Minibinder design against group 1 truncated hemoglobin GlbN

The target is the bacterial group 1 truncated hemoglobin GlbN: MFVTGSPRSATAGSPPSTQAGSQKTLYERLGGYDAISAVVSDFGNRLFADPKLASSFGGLPPDRQARFKQLNVLMVCAATGGPCTYIGRAMPATHQGMKITDIQFDQVAAHLVTTLDKFKVPQPEKGELLAIIGGLRGDIVGK

The starting design is a 71-residue minibinder: SPEEILESNIERLRELSRELRRDERRLRRMSRSKGASREERERLARKIRRQERRIVKVLIYNIFIIAYILN

This is the structural model for those sequences.
Amino acid sequence: MFVTGSPRSATAGSPPSTQAGSQKTLYERLGGYDAISAVVSDFGNRLFADPKLASSFGGLPPDRQARFKQLNVLMVCAATGGPCTYIGRAMPATHQGMKITDIQFDQVAAHLVTTLDKFKVPQPEKGELLAIIGGLRGDIVGK
Amino acid sequence: SPEEILESNIERLRELSRELRRDERRLRRMSRSKGASREERERLARKIRRQERRIVKVLIYNIFIIAYILN
Repeated sequence: MFVTGSPRSATAGSPPSTQAGSQKTLYERLGGYDAISAVVSDFGNRLFADPKLASSFGGLPPDRQARFKQLNVLMVCAATGGPCTYIGRAMPATHQGMKITDIQFDQVAAHLVTTLDKFKVPQPEKGELLAIIGGLRGDIVGK
Repeated sequence: SPEEILESNIERLRELSRELRRDERRLRRMSRSKGASREERERLARKIRRQERRIVKVLIYNIFIIAYILN
């Protein structure tokens, strides 16, 4: 009878094997689909609960809240270089055009910050994202 | 319609993501091999930053569009 040799465990504390600038996708840096799903779920729940956002997010019943999260996960996965394809079903009713207010923009950004802090996103990535969002305010509000 | 805008924006995000990845790979190759000037690398880096900003803008817009459609 063979006794299998025991390999010594050496997996702890491995350094990064490669230093290549922007080689990793944002999808990979976020930890893939499950990590994105957890982030989107936390973020969505903050939006649904905020009275200052009630006109946009406060009226969704639970099944539509779940659909909101699902669509956002697929969107973020696709946009960050992940292997997801958005295949939309027909959406229910259409509504009039949308205008995003300063308050709506600011509250959404604040909730994003809170979610990123909960998931311990490193300060350089968080700071970079927030700088981009801040620069976009004039392009988004009132449009 | 909002649904058509959302579908169009998701397709645009997919296209922008593919373009961003291609440009990131191109910048990496330019940095590893000779032949590209510093000015050419800096120009491509600026393009990549603009692509990133555009992706984030569409994502933020889609957050509101999805909520609008589902209300």

All structures and binding effects described here come from computation, not measurement.

In terms of predicted binding, the binder swap Lys57→Glu is a step backward from the starting design. Lys57, on the binder's second helix, lies against the target's Leu136 and Ile140. Glutamate keeps only Leu136, and the binder's Ile60 also loses Ile140. A shorter, acidic side chain probably suits this patch poorly, especially with the target's Asp139 nearby.

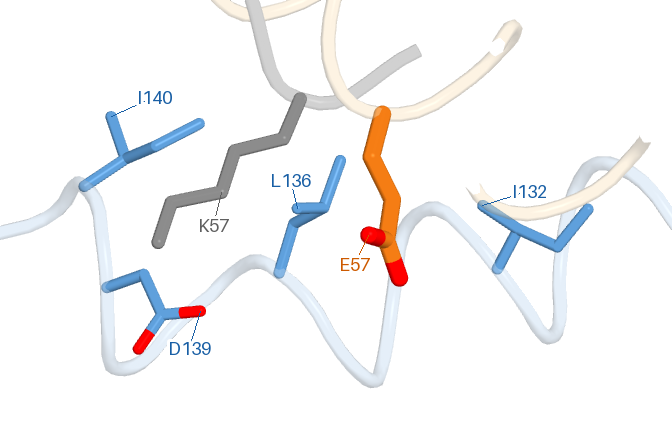
Lys57→Glu beside the target's Leu136, Asp139 and Ile140, with the old side chain gray, the new one orange and target residues blue. Dashes in these pictures mark polar contacts in a single prediction; a bond that most other predictions lack is treated as absent in the text.

With Arg32→Val/Val56→Ile/Leu59→Gln in place, the target is predicted to be engaged far worse, and no reliable bound arrangement emerges. In the starting design, Arg32 only grazes the target's Ala20, while Val56 rests on its Ile132 and Leu136, and Leu59 on its Met75. A polar glutamine against methionine is a plausible cause, but the three swaps cannot be separated.

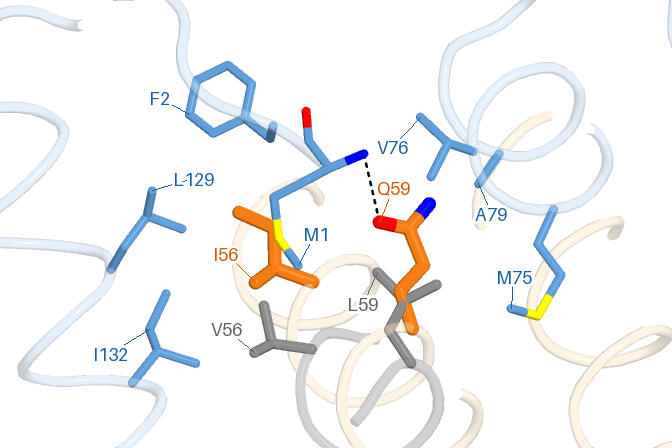
Val56→Ile and Leu59→Gln near the target's Met75, Val76, Ala79, Leu129 and Ile132.

Logged Arg28→His. Predicted affinity for the target: greatly improved. Neither side chain holds a lasting target contact from this spot on the first helix, so direct contacts do not explain the gain. Elsewhere, the binder's Leu13 picks up the target's Ala78 and its Leu70 picks up the target's Met91, which may reflect slightly different seating. This variant becomes the working design.

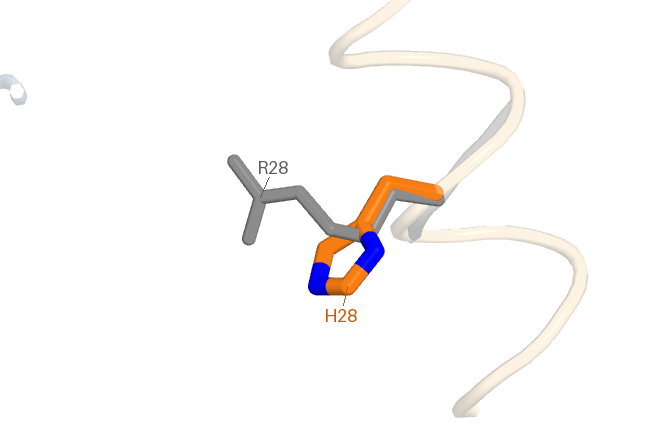
Arg28→His, with the old binder laid onto the new pose and no target residue close enough to draw.

The Glu7→Ala/Ser8→Ala/Arg25→Glu combination leaves predicted affinity about where it was. Alanine at binder position 7 still touches the target's Tyr86, and positions 8 and 25 have no steady partner before or after. The binder's Arg53 loses its salt bridge to the target's Asp139, while Lys57 comes to lie against that aspartate, perhaps compensating. The swaps are not kept.

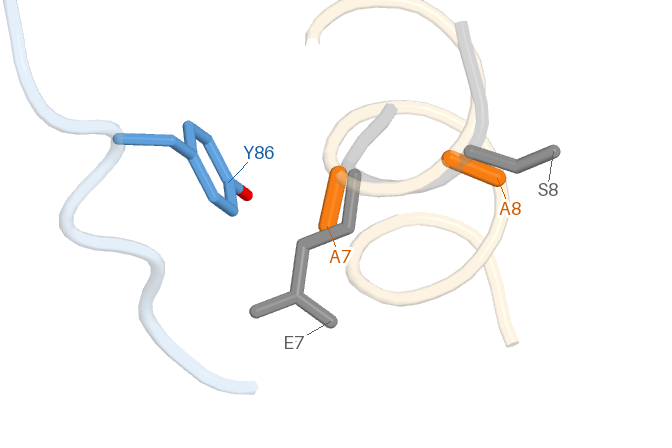
Glu7→Ala and Ser8→Ala with the target's Tyr86.

For predicted binding, Ile5→Glu/Glu7→Ala/Tyr68→Arg is neither a gain nor a loss relative to the working design. Glu5 just reaches the target's Ala93, and Ala7 only brushes its Tyr86 and Arg89. Near the end of the second helix, Arg68 gives up the tyrosine's contact and backbone hydrogen bond with the target's Gln96 but stays on Met98, probably through its long aliphatic stem. The working design is unchanged.

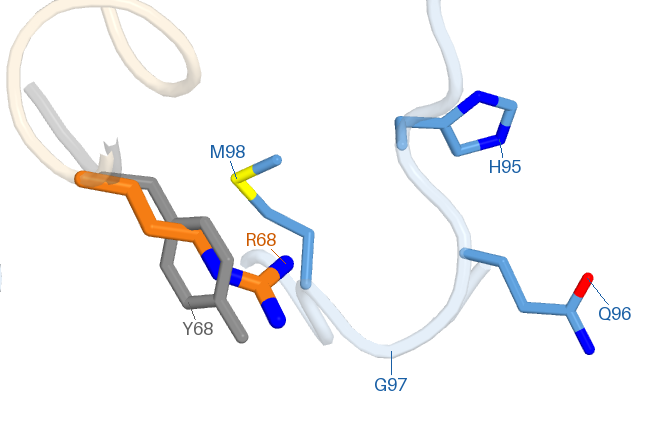
Tyr68→Arg beside the target's Gln96, Gly97 and Met98.

With Phe64→Ile/Ile65→Gly/Leu70→Lys, modelled engagement is far poorer than for the working design, and the binder finds no convincing placement. Phe64 ordinarily fills a pocket formed by the target's Phe57, Met98, Ile100, Gln104 and Val108. Ile65 leans on the target's Met98, and Leu70 on its Arg64, Arg67, Phe68 and Met91. Losing the ring, putting glycine in a helix and placing lysine beside arginines could each contribute.

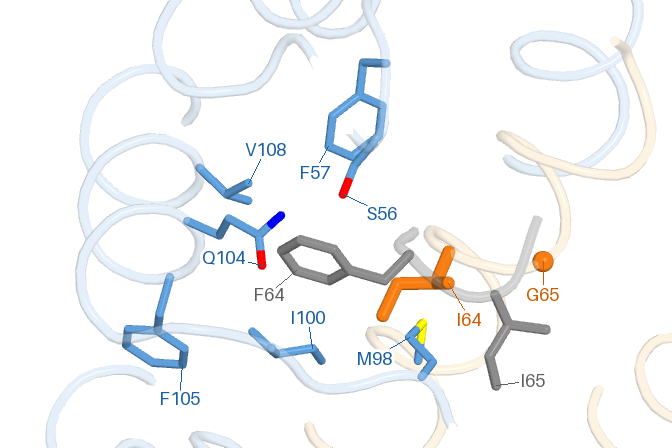
Phe64→Ile and Ile65→Gly, laid onto the earlier design's pose, near the target's Phe57, Met98, Ile100 and Val108.

Logged Ile10→Met. Predicted affinity: much worse. Ile10, on the first helix, sits against the target's Met75 and Tyr86. Methionine keeps both and adds Leu74, but the binder's Leu13 loses the target's Ala78, and its Arg53 loses the target's Leu136 and a hydrogen bond to the Gly135 backbone. The longer side chain may shift the binder enough to cost more than it adds.

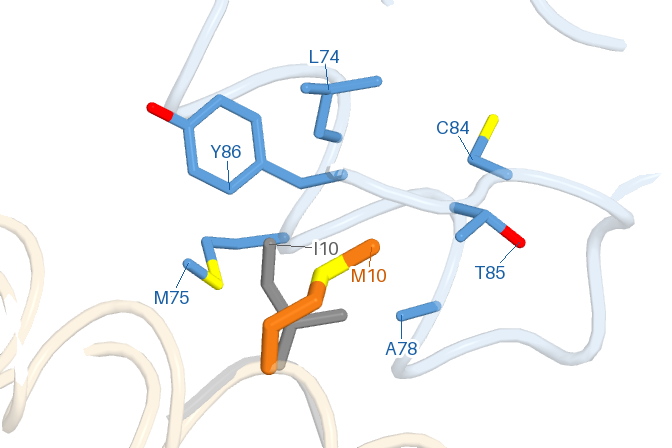
Ile10→Met among the target's Leu74, Met75, Ala78 and Tyr86.

The Arg53→Thr/Leu59→Tyr/Phe64→Trp combination severely compromises predicted affinity. Thr53 touches the target's Ile132 but gives up arginine's links to Gly135, Leu136 and Asp139. Tyr59 trades the target's Ala79 for Phe43, Val76 and a hydrogen bond to Asn72. Trp64 keeps the pocket contacts and adds the target's Phe105 and a hydrogen bond to Ser56. The larger rings may crowd the interface, or the lost salt bridge may matter here.

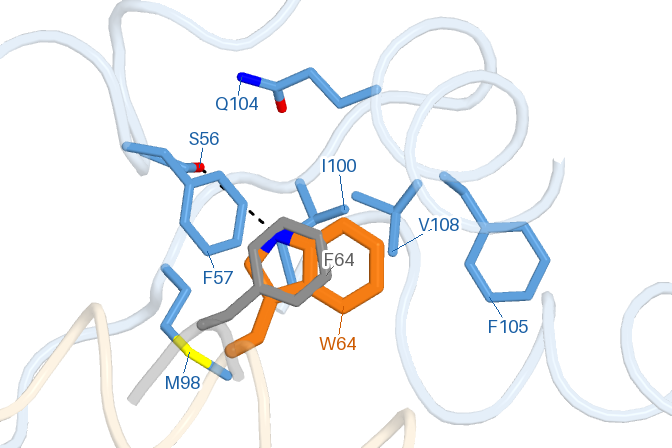
Phe64→Trp among the target's Ser56, Phe57, Met98, Ile100, Phe105 and Val108.

In terms of predicted binding, Glu3→Asp/Arg14→Lys/Ile66→Glu is a long step backward, and the binder shifts on the target. Asp3 meets the target's Pro92 in place of Ala90 and Met91. Lys14 loses arginine's hold on the target's Ala78 and Cys84 backbone. Ile66 had nestled among the target's Phe68, Leu71, Asn72 and Met75, whereas glutamate hydrogen-bonds to Asn72 and Tyr86. A charge in this largely nonpolar site is a likely cost, though it is not tested alone.

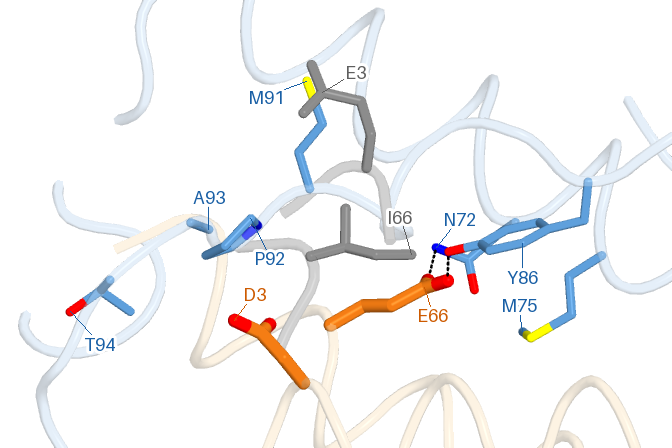
Ile66→Glu and Glu3→Asp near the target's Asn72, Met75, Tyr86, Met91 and Pro92.

With only Glu7→Ala in place, the target is predicted to be engaged worse than by the working design. Alanine stays on the target's Tyr86 and adds Gly88, but the binder's Leu6, Ile66 and Leu70 lose the target's Tyr86, Asn72 and Met91, respectively. The same swap appeared in two neutral combinations, so its effect seems to depend on the accompanying changes.

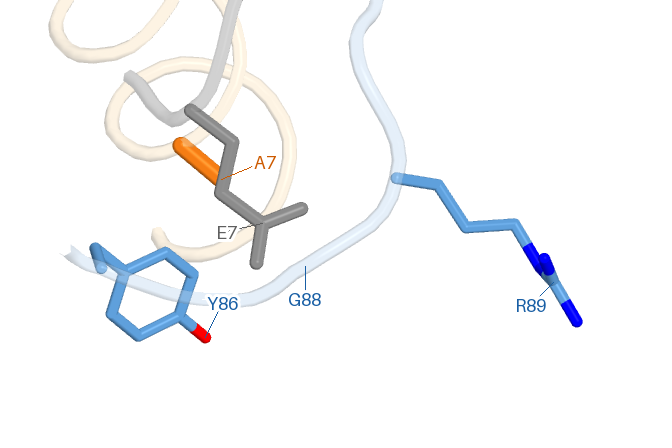
Glu7→Ala beside the target's Tyr86, Gly88 and Arg89.

Logged Ile5→Glu/Arg14→Thr/Asn71→Gln. Computed affinity: sharply worsened. Binder position 5 has no steady contact either way. Thr14 loses the target's Ala78 and the hydrogen bond to its Cys84 backbone, presumably for lack of reach, and the binder's Leu6 and Glu7 come off the target's Tyr86. At the binder's C-terminus, Gln71 keeps the hydrogen bond to the target's Ser56 backbone but leaves Leu60.

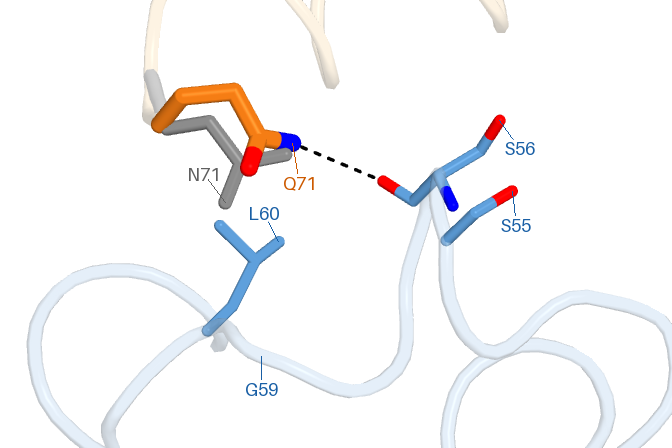
Asn71→Gln near the target's Ser56, Gly59 and Leu60.

The Asn62→Ile/Ile63→Val/Leu70→Asp combination heavily compromises predicted affinity, leaving no dependable model of the complex. In the working design, Asn62 touches the target's Met75, and Ile63 its Phe43 and Phe57. Valine offers those rings less surface. Aspartate at 70 might seem suited to the target's Arg64 and Arg67, but it cannot supply leucine's nonpolar packing. Any of the three swaps could be responsible.

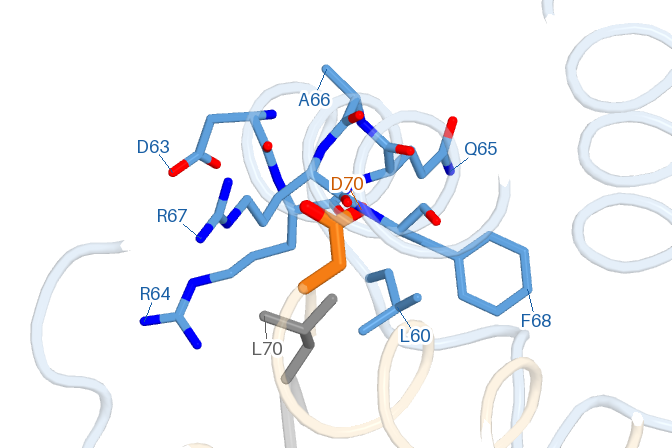
Leu70→Asp, laid onto the earlier design's pose, near the target's Leu60, Arg64, Arg67 and Phe68.

For predicted binding, Asn71→Gln alone is a large step backward from the working design. The hydrogen bond to the target's Ser56 backbone survives, and the Leu60 contact again disappears. Farther off, the binder's Leu13 loses the target's Ala78, and its Arg53 loses the target's Gly135 and Leu136. In this sequence context, one extra methylene may be enough to alter the binder's seating.

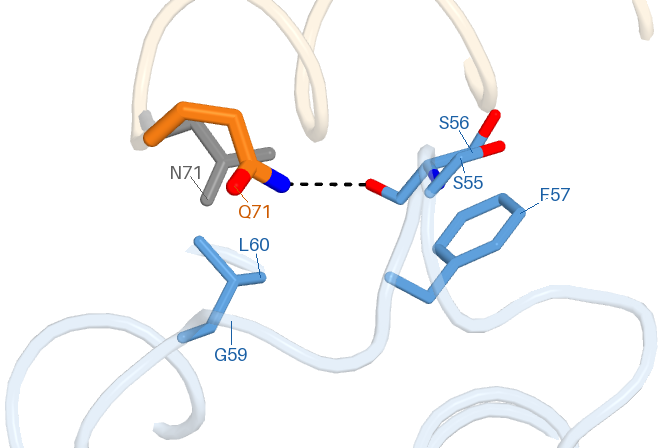
Asn71→Gln beside the target's Ser56, Phe57 and Leu60.

With Leu70→Val in place, modelled engagement of the target is worse than for the working design. Valine keeps the target's Arg67 and Phe68 and adds Leu60, but loses Met91 and Arg64, including the hydrogen bond from the binder's backbone to that arginine. Nonpolar character alone seems insufficient here, and leucine's length and shape probably matter too.

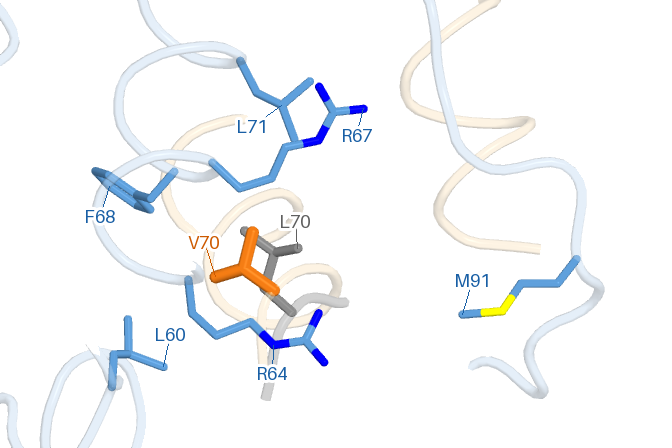
Leu70→Val among the target's Leu60, Arg64, Arg67, Phe68 and Met91.

Logged Glu52→Ile/Leu59→Ser/Tyr68→Lys. Expected affinity: worsened. Ile52 removes a like-charge pairing with the target's Glu128, but also loses packing and a backbone hydrogen bond with its Met1, and only skims Ile132. Ser59 keeps the target's Met75 but not Ala79, and Lys68 keeps Met98 but not Gln96. The lost packing appears to outweigh any relief from repulsion.

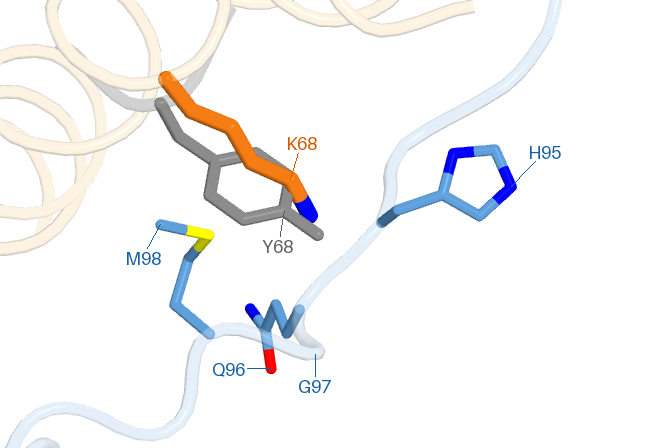
Tyr68→Lys beside the target's Gln96, Gly97 and Met98.

The Ile65→Thr swap strongly compromises predicted affinity. Threonine still touches the target's Met98, but the binder's Leu13, Leu59 and Asn71 lose the target's Ala78, Ala79 and Leu60, respectively. A smaller side chain bearing a hydroxyl is probably a poorer partner for methionine, though the local contact alone does not explain so large a drop.

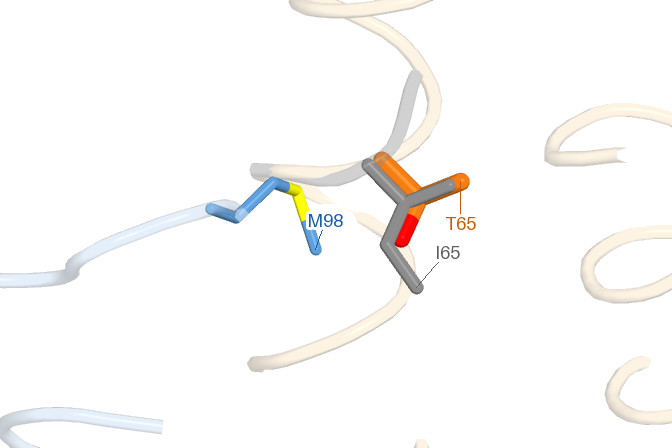
Ile65→Thr with the target's Met98.

In terms of predicted binding, Ile65→Leu/Tyr68→Arg/Asn71→Gln is an improvement over the working design, and replaces it. Leu65 and Arg68 both lie on the target's Met98, and Arg68 hydrogen-bonds to the Gly97 backbone where tyrosine used Gln96. Gln71 keeps its bond to the target's Ser56 and adds one from its own backbone to Arg64. The binder's His28 now hydrogen-bonds to the target's Ala20 backbone, although Lys57 and Tyr61 lose the target's Ile140. Since Gln71 alone fared poorly and Arg68 earlier appeared in a neutral set, the gain can be credited only to the combination.

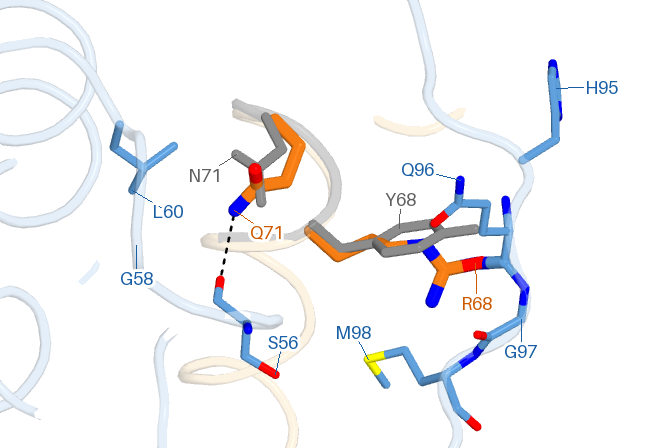
Asn71→Gln and Tyr68→Arg near the target's Ser56, Leu60, Gly97 and Met98.

With Ile10→Met/Arg14→Thr/Arg25→Glu in place, the target is predicted to be engaged worse than by the new working design. Met10 meets the same target residues as isoleucine, Leu74, Met75 and Tyr86, and position 25 still has no steady partner. Thr14 loses the hydrogen bond to the target's Cys84 backbone, and the binder's Leu13 again leaves the target's Ala78. The result fits the earlier setbacks involving positions 10 and 14, and the swaps are dropped.

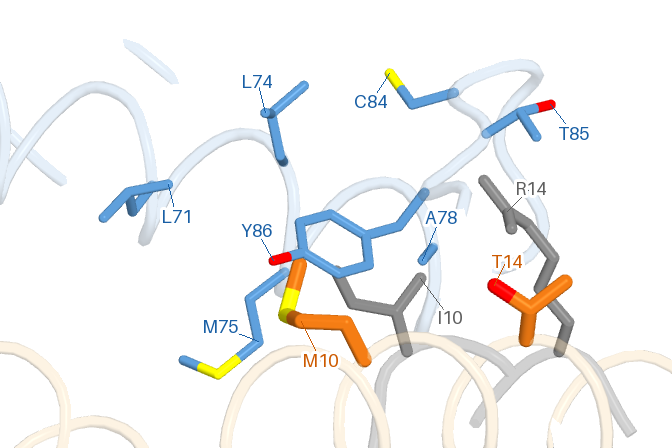
Ile10→Met and Arg14→Thr near the target's Leu74, Met75, Ala78, Cys84 and Tyr86.

The best design overall carries Arg28→His/Ile65→Leu/Tyr68→Arg/Asn71→Gln and is predicted to bind far better than the start, with a confidently modelled interface: SPEEILESNIERLRELSRELRRDERRLHRMSRSKGASREERERLARKIRRQERRIVKVLIYNIFLIARILQ

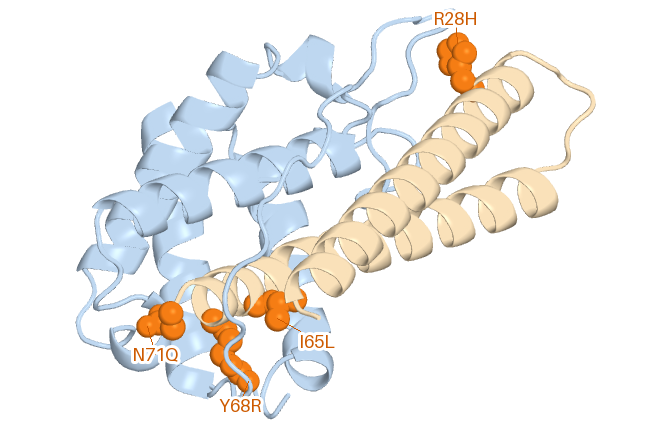
The final complex, with the target pale blue, the binder pale orange and side chains that differ from the start as orange spheres.

The predictions favor a closely fitted nonpolar face on the binder's second helix. Phe64 occupies the pocket around the target's Phe57, Met98, Ile100 and Val108, and Ile63 meets its Phe43 and Phe57. Leu59 and Ile66 flank the target's Met75, leucine or isoleucine at 65 covers its Met98, and Leu70 lies along its Arg64, Arg67 and Phe68. Val56 and Ile60 extend the face toward the target's Ile132 and Ile140. On the first helix, the predictions favor isoleucine at 10 against the target's Met75 and Tyr86, and histidine over arginine at 28. Contact between the binder's Leu13 and the target's Ala78 is lost in many of the poorer variants.

Around this core, the favored design places long basic side chains: Arg53 and Lys57 by the target's Asp139, and Arg14 and Arg68 reaching the target's backbone at Cys84 and Gly97. Glutamine at 71 is favored only together with Leu65 and Arg68. The predictions argue against glutamate at 57, methionine at 10, threonine at 65 and valine at 70, each tested alone. Less directly, they argue against polar residues or bulkier rings in the nonpolar face, even when these add contacts.